Interviewer: How does a nanobody grip a surface where oily side chains lie among small polar groups, charged arginines and exposed backbone? That is the problem at this site on a cupin domain-containing protein from Caulobacteraceae.

The target sequence is: MTMIALKAGVAVPELTAWGSPETMGGATLEGDVQISGRTLLGTGRSRQSAGWYAATKGRFRLVYPFQEYATLIEGSLSLTDEATGETVWFEPGDSWIIPKGTPMIWEIHDERAVKHFMVSFDDL

The starting nanobody is: EVQLVESGGGLVEAGGSLRLSCVASGLNFEVHNMAWFRQVPGQEREFVSHIDADDGDTYYADSVKGRFTISRDNAKNAMYLQMNELKPDDTAVYYCAAPQIPQLAGEYPEDYGFWGQGTQVTVSS

Predicted structure:
Amino acid sequence: MTMIALKAGVAVPELTAWGSPETMGGATLEGDVQISGRTLLGTGRSRQSAGWYAATKGRFRLVYPFQEYATLIEGSLSLTDEATGETVWFEPGDSWIIPKGTPMIWEIHDERAVKHFMVSFDDL
Amino acid sequence: EVQLVESGGGLVEAGGSLRLSCVASGLNFEVHNMAWFRQVPGQEREFVSHIDADDGDTYYADSVKGRFTISRDNAKNAMYLQMNELKPDDTAVYYCAAPQIPQLAGEYPEDYGFWGQGTQVTVSS
């Protein structure tokens, strides 16, 4: 296994259809959100995963089942932390850290939002 | 809507065999890792086995290794668990599970977002 570079400005690769927010235990609130992705690192025994993720225009709720560090690559996204009521807007190049257990609302304002992610199911 | 439906449970004498099936719908089975868990009443769900979609790699809990074999049939959207040399300690409700991230399958129940209703396996001594 060698370094995998995730460079700014690189075209989004072909992504595999993963389904809807319900595929990750979430709930669609508005629109017809379609999720796709590509795992770059992480095995069936791994408690961590890294890769590409895209979600199309809409809103959904997810109580995060893992810790996440992610960077927005494409699109306009706002995230609401339902525990605090805070909403933050993100543009390509912006990153977030979401602790496991956080009740989040995703809102995708453009045709899609694309992120690089790293997640872990382990407690930190 | 993702649905996982187990079948094949039953009563069997110690030393016997059973084959469990799980039929999946509402997900892209060909790219989706799958797992079996089991639960004894009053205890947490215990990892049994998983199978990767992309290369067919398998992993087993130490307690079942060498006796159980996981397999999949993408044409039928089905996963199987062949259980041989069954022991009374194998008595449990067996669950089919699928992860939130299709290509990830960990060893903890919290790693999984989709579950079947379970099928009872009872091994008499």

Designer: It has to cover nonpolar surface while finding partners for any polar groups it buries. All the structures and outcomes here are computational predictions, and none has been measured. Numbering runs sequentially along each chain and follows no antibody scheme.

Interviewer: The first step is Q100V, in the nanobody's CDR3 loop. What happens?

Designer: Gln100 has no contacts to go by, because the starting design has no reliable placement on the target. The variant ranks about level with it. The placement remains uncertain, and the start stays the current lead.

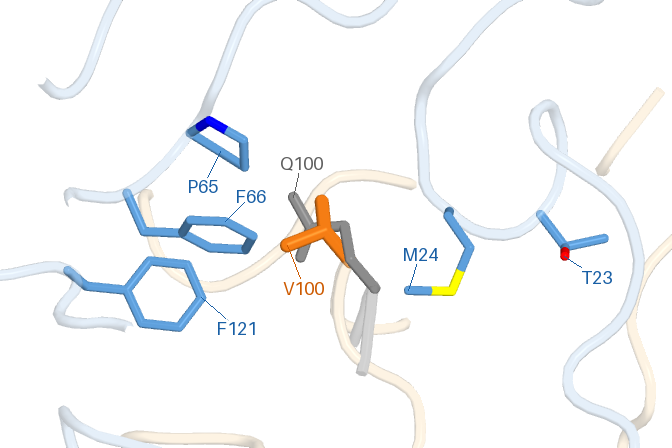
Q100V near target Thr23, Met24, Pro65, Phe66 and Phe121, with the old side chain gray, the new one orange and target residues blue. Only one of the repeated predictions is pictured each time, with dashes for its possible hydrogen bonds; some don't hold up in repeat predictions, and the text doesn't count them.

Interviewer: What about Q100G?

Designer: This replaces the same unplaced glutamine, and it ranks lower. Glycine may loosen the loop, but with the binding geometry still unresolved, no contact explains the drop.

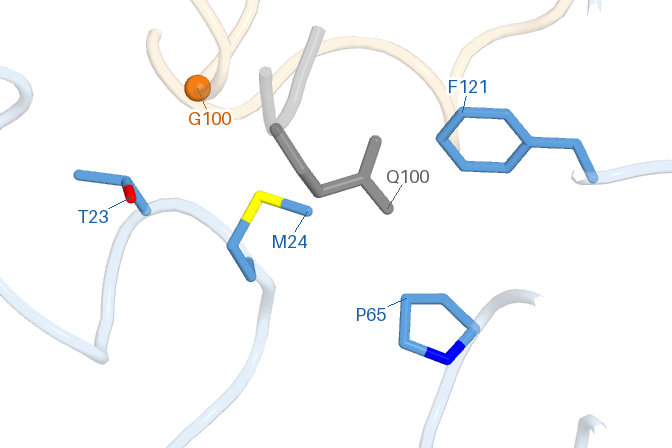
Q100G beside target Thr23, Met24, Pro65 and Phe121.

Interviewer: And Y59F in CDR2, together with E110D in CDR3?

Designer: Neither Tyr59 nor Glu110 has an identifiable partner in the start. Removing a hydroxyl and shortening an acid leaves the ranking essentially unchanged. The nanobody still has no settled position, and neither substitution is kept.

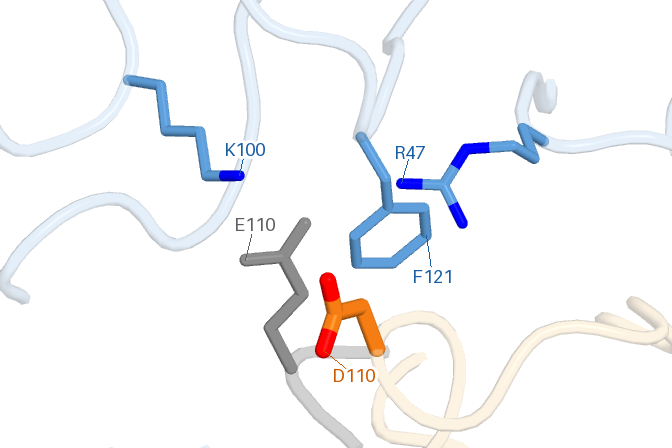
E110D with target Arg47, Lys100 and Phe121.

Interviewer: How does Q100Y fare?

Designer: Again, Gln100 has no dependable contacts. This substitution is predicted to stabilize the complex greatly, giving a new lead. Tyr100 rests against target Gly25, Pro65 and Phe121. Its broad ring probably spans this largely nonpolar patch in a way that glutamine, valine and glycine cannot.

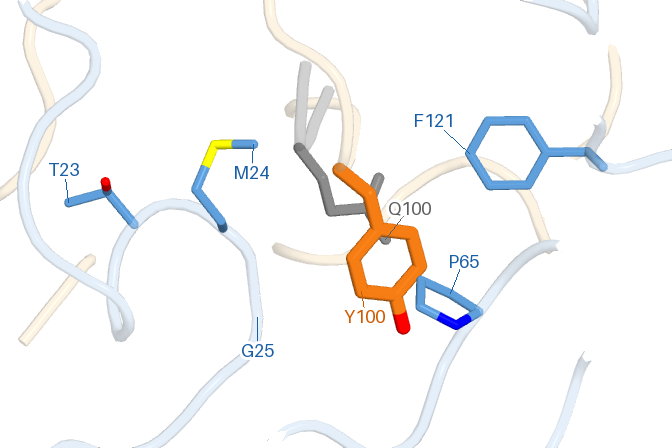
Q100Y among target Thr23, Met24, Gly25, Pro65 and Phe121.

Interviewer: Further along CDR3, what does A105G do?

Designer: Ala105 makes a backbone-to-backbone hydrogen bond with target Gly44. Glycine ranks about the same, so alanine stays. The bond survives, as it needs no side chain, while nearby contacts shuffle with no apparent net benefit.

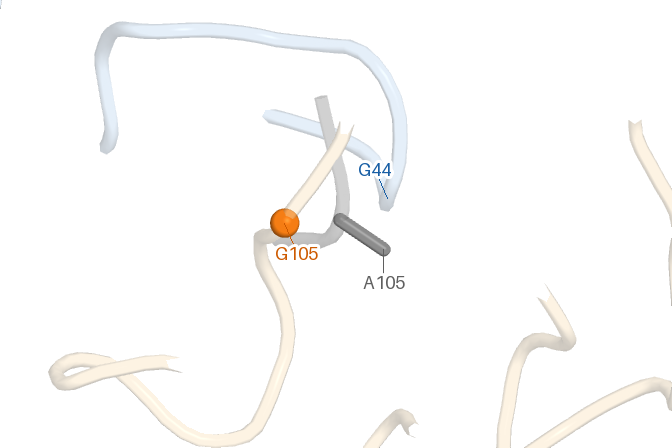
A105G next to target Gly44.

Interviewer: And H32R, in CDR1?

Designer: His32 only grazes target Thr23. The arginine version ranks higher and becomes the current lead. Arg32 hydrogen-bonds to that threonine's backbone, so its extra length probably brings a donor within reach of the carbonyl.

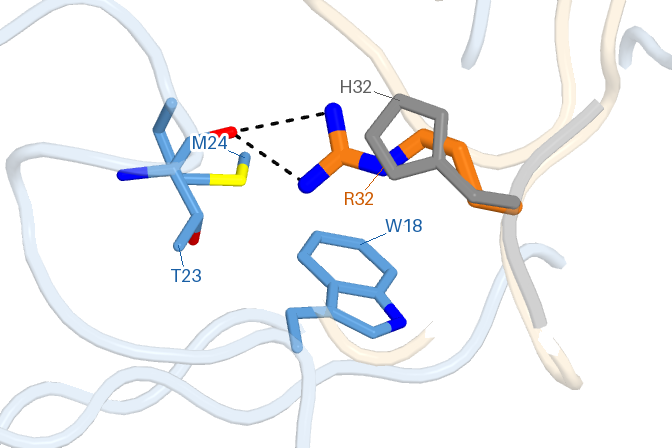
H32R with target Trp18, Thr23 and Met24.

Interviewer: What comes of pairing R32L with L104T?

Designer: Arg32 holds that backbone bond, and Leu104 in CDR3 nestles against target Thr43, Ser46, Ser49 and Phe121. The pair is predicted to destabilize the complex severely and is dropped. Leu32 finds no lasting partner, and Thr104 merely brushes target Thr39, Gly42, Gly44 and Ser49. Either loss could matter, and this step cannot separate them.

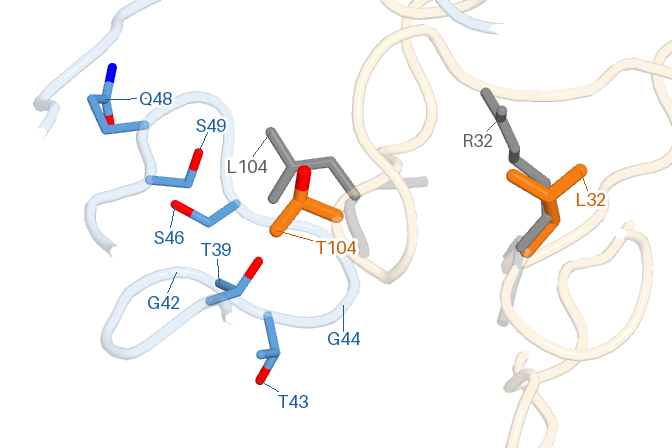
L104T and R32L, with target Thr39, Gly42, Thr43, Gly44, Ser46 and Ser49.

Interviewer: What about P102F, in CDR3?

Designer: Pro102 lies against target Trp18 and Met24. Phenylalanine ranks far lower, so proline remains. The new ring touches the same two residues, while binder Val31 loses target Thr16 and binder Leu104 gains target Arg47. These shifts hardly explain so large a fall. Perhaps proline's rigidity holds the loop in shape.

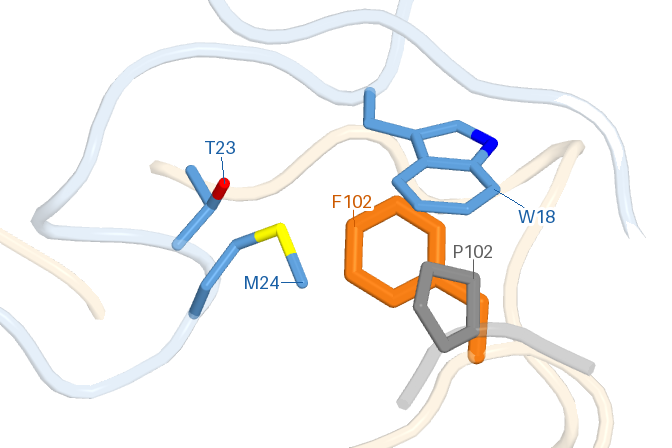
P102F beside target Trp18, Thr23 and Met24.

Interviewer: How does A105G behave now that the binder carries Arg32?

Designer: Ala105 still bonds to the backbone of target Gly44. Once more the ranking hardly moves, and the current lead stands. Glycine keeps the bond, suggesting that the methyl group adds little.

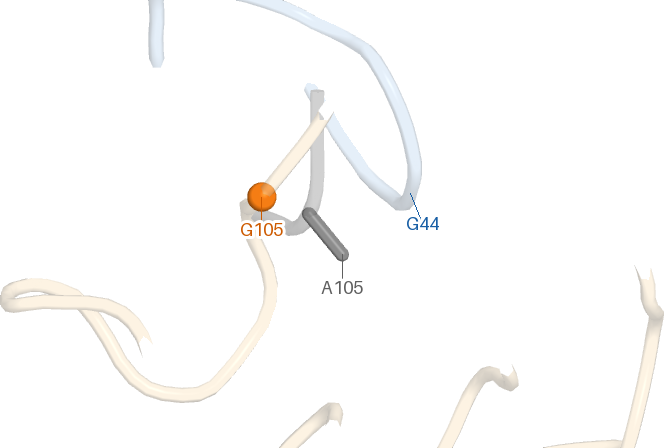
A105G and target Gly44.

Interviewer: Suppose A105G comes with L104D?

Designer: Beforehand, Ala105 has its backbone bond and Leu104 contacts target Thr43, Ser46, Ser49 and Phe121. The result is roughly a tie, and the pair is not adopted. Asp104 hydrogen-bonds to target Ser49, Gly105 to the backbone of target Gly44 and Arg45, and binder Gln103 to the backbone of target Thr39. New polar bonds may offset the lost leucine packing.

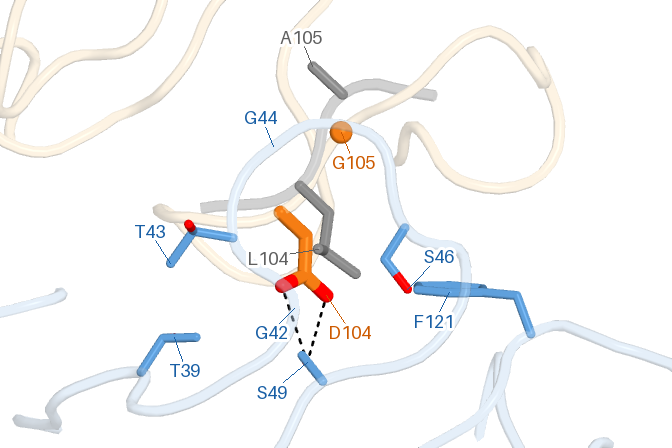
L104D and A105G amid target Thr39, Thr43, Gly44, Ser46, Ser49 and Phe121.

Interviewer: What is the effect of Y108S, also in CDR3?

Designer: Tyr108 leans on target Arg47. Serine is predicted to destabilize the complex, so it is set aside. It scarcely reaches the arginine, and probably offers too little surface to cover that long side chain.

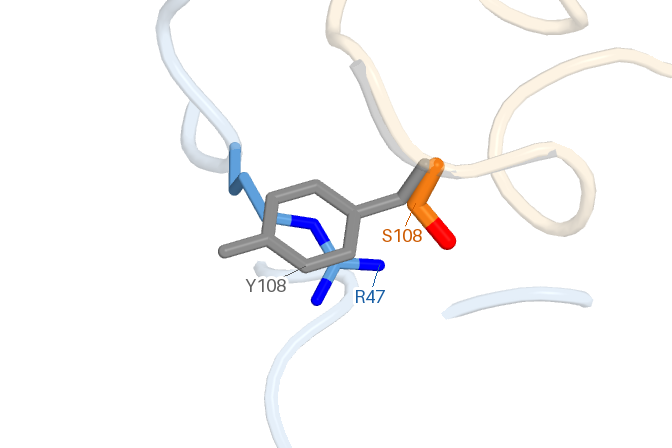
Y108S next to target Arg47.

Interviewer: And Y100I?

Designer: Tyr100 covers target Gly25, Pro65 and Phe121. With isoleucine the design ranks lower, and tyrosine stays. Ile100 keeps the proline and phenylalanine contacts but misses the glycine, which suggests that reach and shape matter beyond simple hydrophobicity.

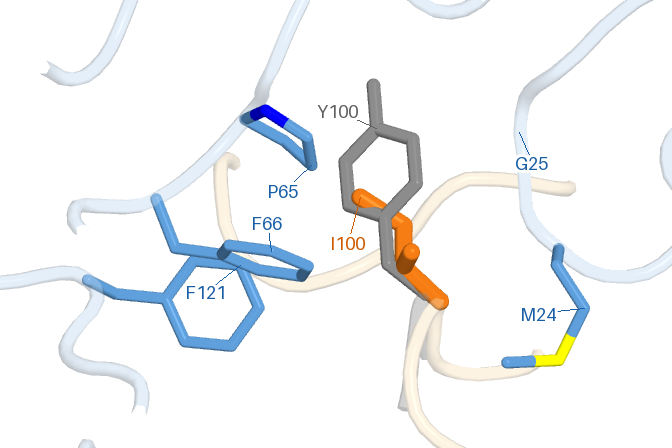
Y100I among target Met24, Gly25, Pro65, Phe66 and Phe121.

Interviewer: How about L104D with G106S?

Designer: Leu104 still sits against target Thr43, Ser46, Ser49 and Phe121, while Gly106 skims target Gly44 and Arg45. Together the substitutions are predicted to stabilize the complex, and both enter the current lead. Asp104 hydrogen-bonds to target Ser49, and Ser106 lightly touches target Ser46 and Arg47. Binder Gln103 gains a bond to the backbone of target Thr39 and packing against Thr43, though binder Tyr59 loses its hydrogen bond to target Arg45. Serine might steady the loop, but neither substitution appears alone, so the credit belongs to the pair.

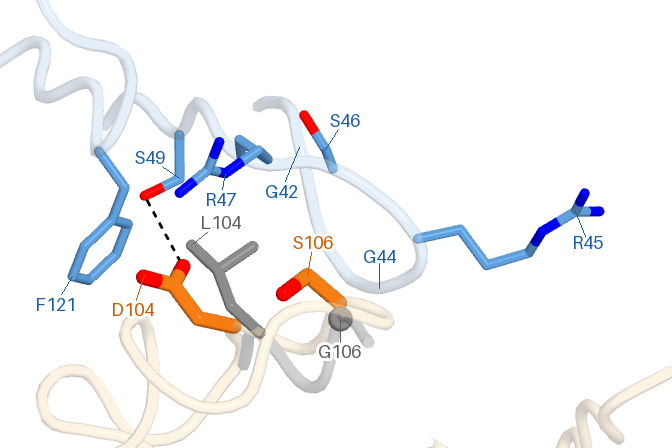
L104D and G106S with target Gly44, Arg45, Ser46, Arg47, Ser49 and Phe121.

Interviewer: What does Y108Q do?

Designer: Tyr108 is still resting on target Arg47. Glutamine ranks about equally and is not carried forward. It too lies along the arginine, so, given the serine result, length seems to matter more here than aromaticity.

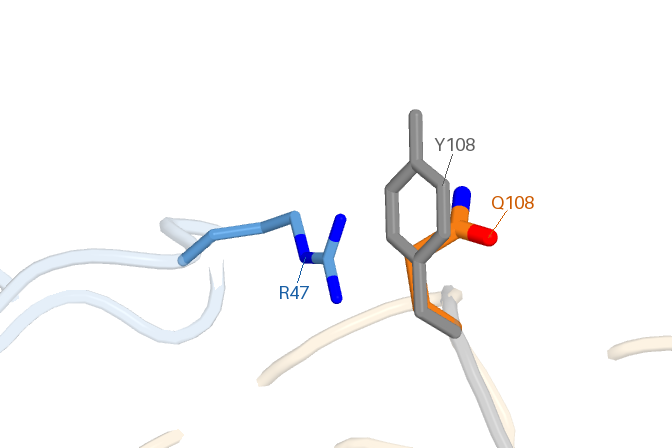
Y108Q beside target Arg47.

Interviewer: And N33D in CDR1, with D52E in CDR2?

Designer: Asn33 and Asp52 each make only glancing contact with target Gly44. This combination ranks lower and is discarded. Glu52 gains a hydrogen bond to that glycine's backbone, but Asp33 has no steady partner, and binder Asp104 loses its bond to target Ser49. The added negative charge may disturb CDR3, although the two substitutions' effects cannot be told apart.

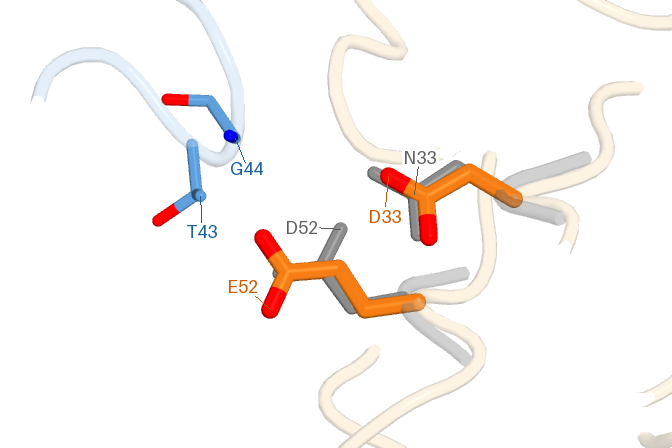
D52E and N33D near target Thr43 and Gly44.

Interviewer: Which design comes out best overall?

Designer: The one carrying H32R, Q100Y, L104D and G106S. It ranks far higher than the start, and its interface is predicted with confidence.

Its sequence is: EVQLVESGGGLVEAGGSLRLSCVASGLNFEVRNMAWFRQVPGQEREFVSHIDADDGDTYYADSVKGRFTISRDNAKNAMYLQMNELKPDDTAVYYCAAPYIPQDASEYPEDYGFWGQGTQVTVSS

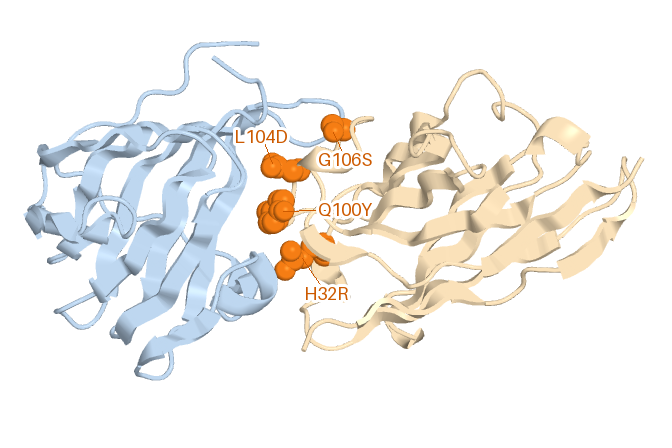
The whole final complex, with the target pale blue, the binder pale orange and the side chains that differ from the start as orange spheres.

Interviewer: So what does this target want from a binder?

Designer: The predictions favor an interface carried mainly by CDR3. For the nonpolar part, that means tyrosine at binder position 100, spanning target Gly25, Pro65 and Phe121, and proline at 102 against target Trp18. For the polar part, they favor a long donor such as arginine at 32, reaching the backbone of target Thr23, and aspartate at 104, bonding to target Ser49, accompanied by serine at 106.

Binder position 105 bonds through its backbone and accepts alanine or glycine. Position 108 suits a side chain long enough to lie along target Arg47, which also forms modelled salt bridges with binder Glu110 and Asp111. In the binder, the predictions argue against small or branched aliphatic residues at 100, phenylalanine at 102, serine at 108, and the pairs R32L with L104T and N33D with D52E.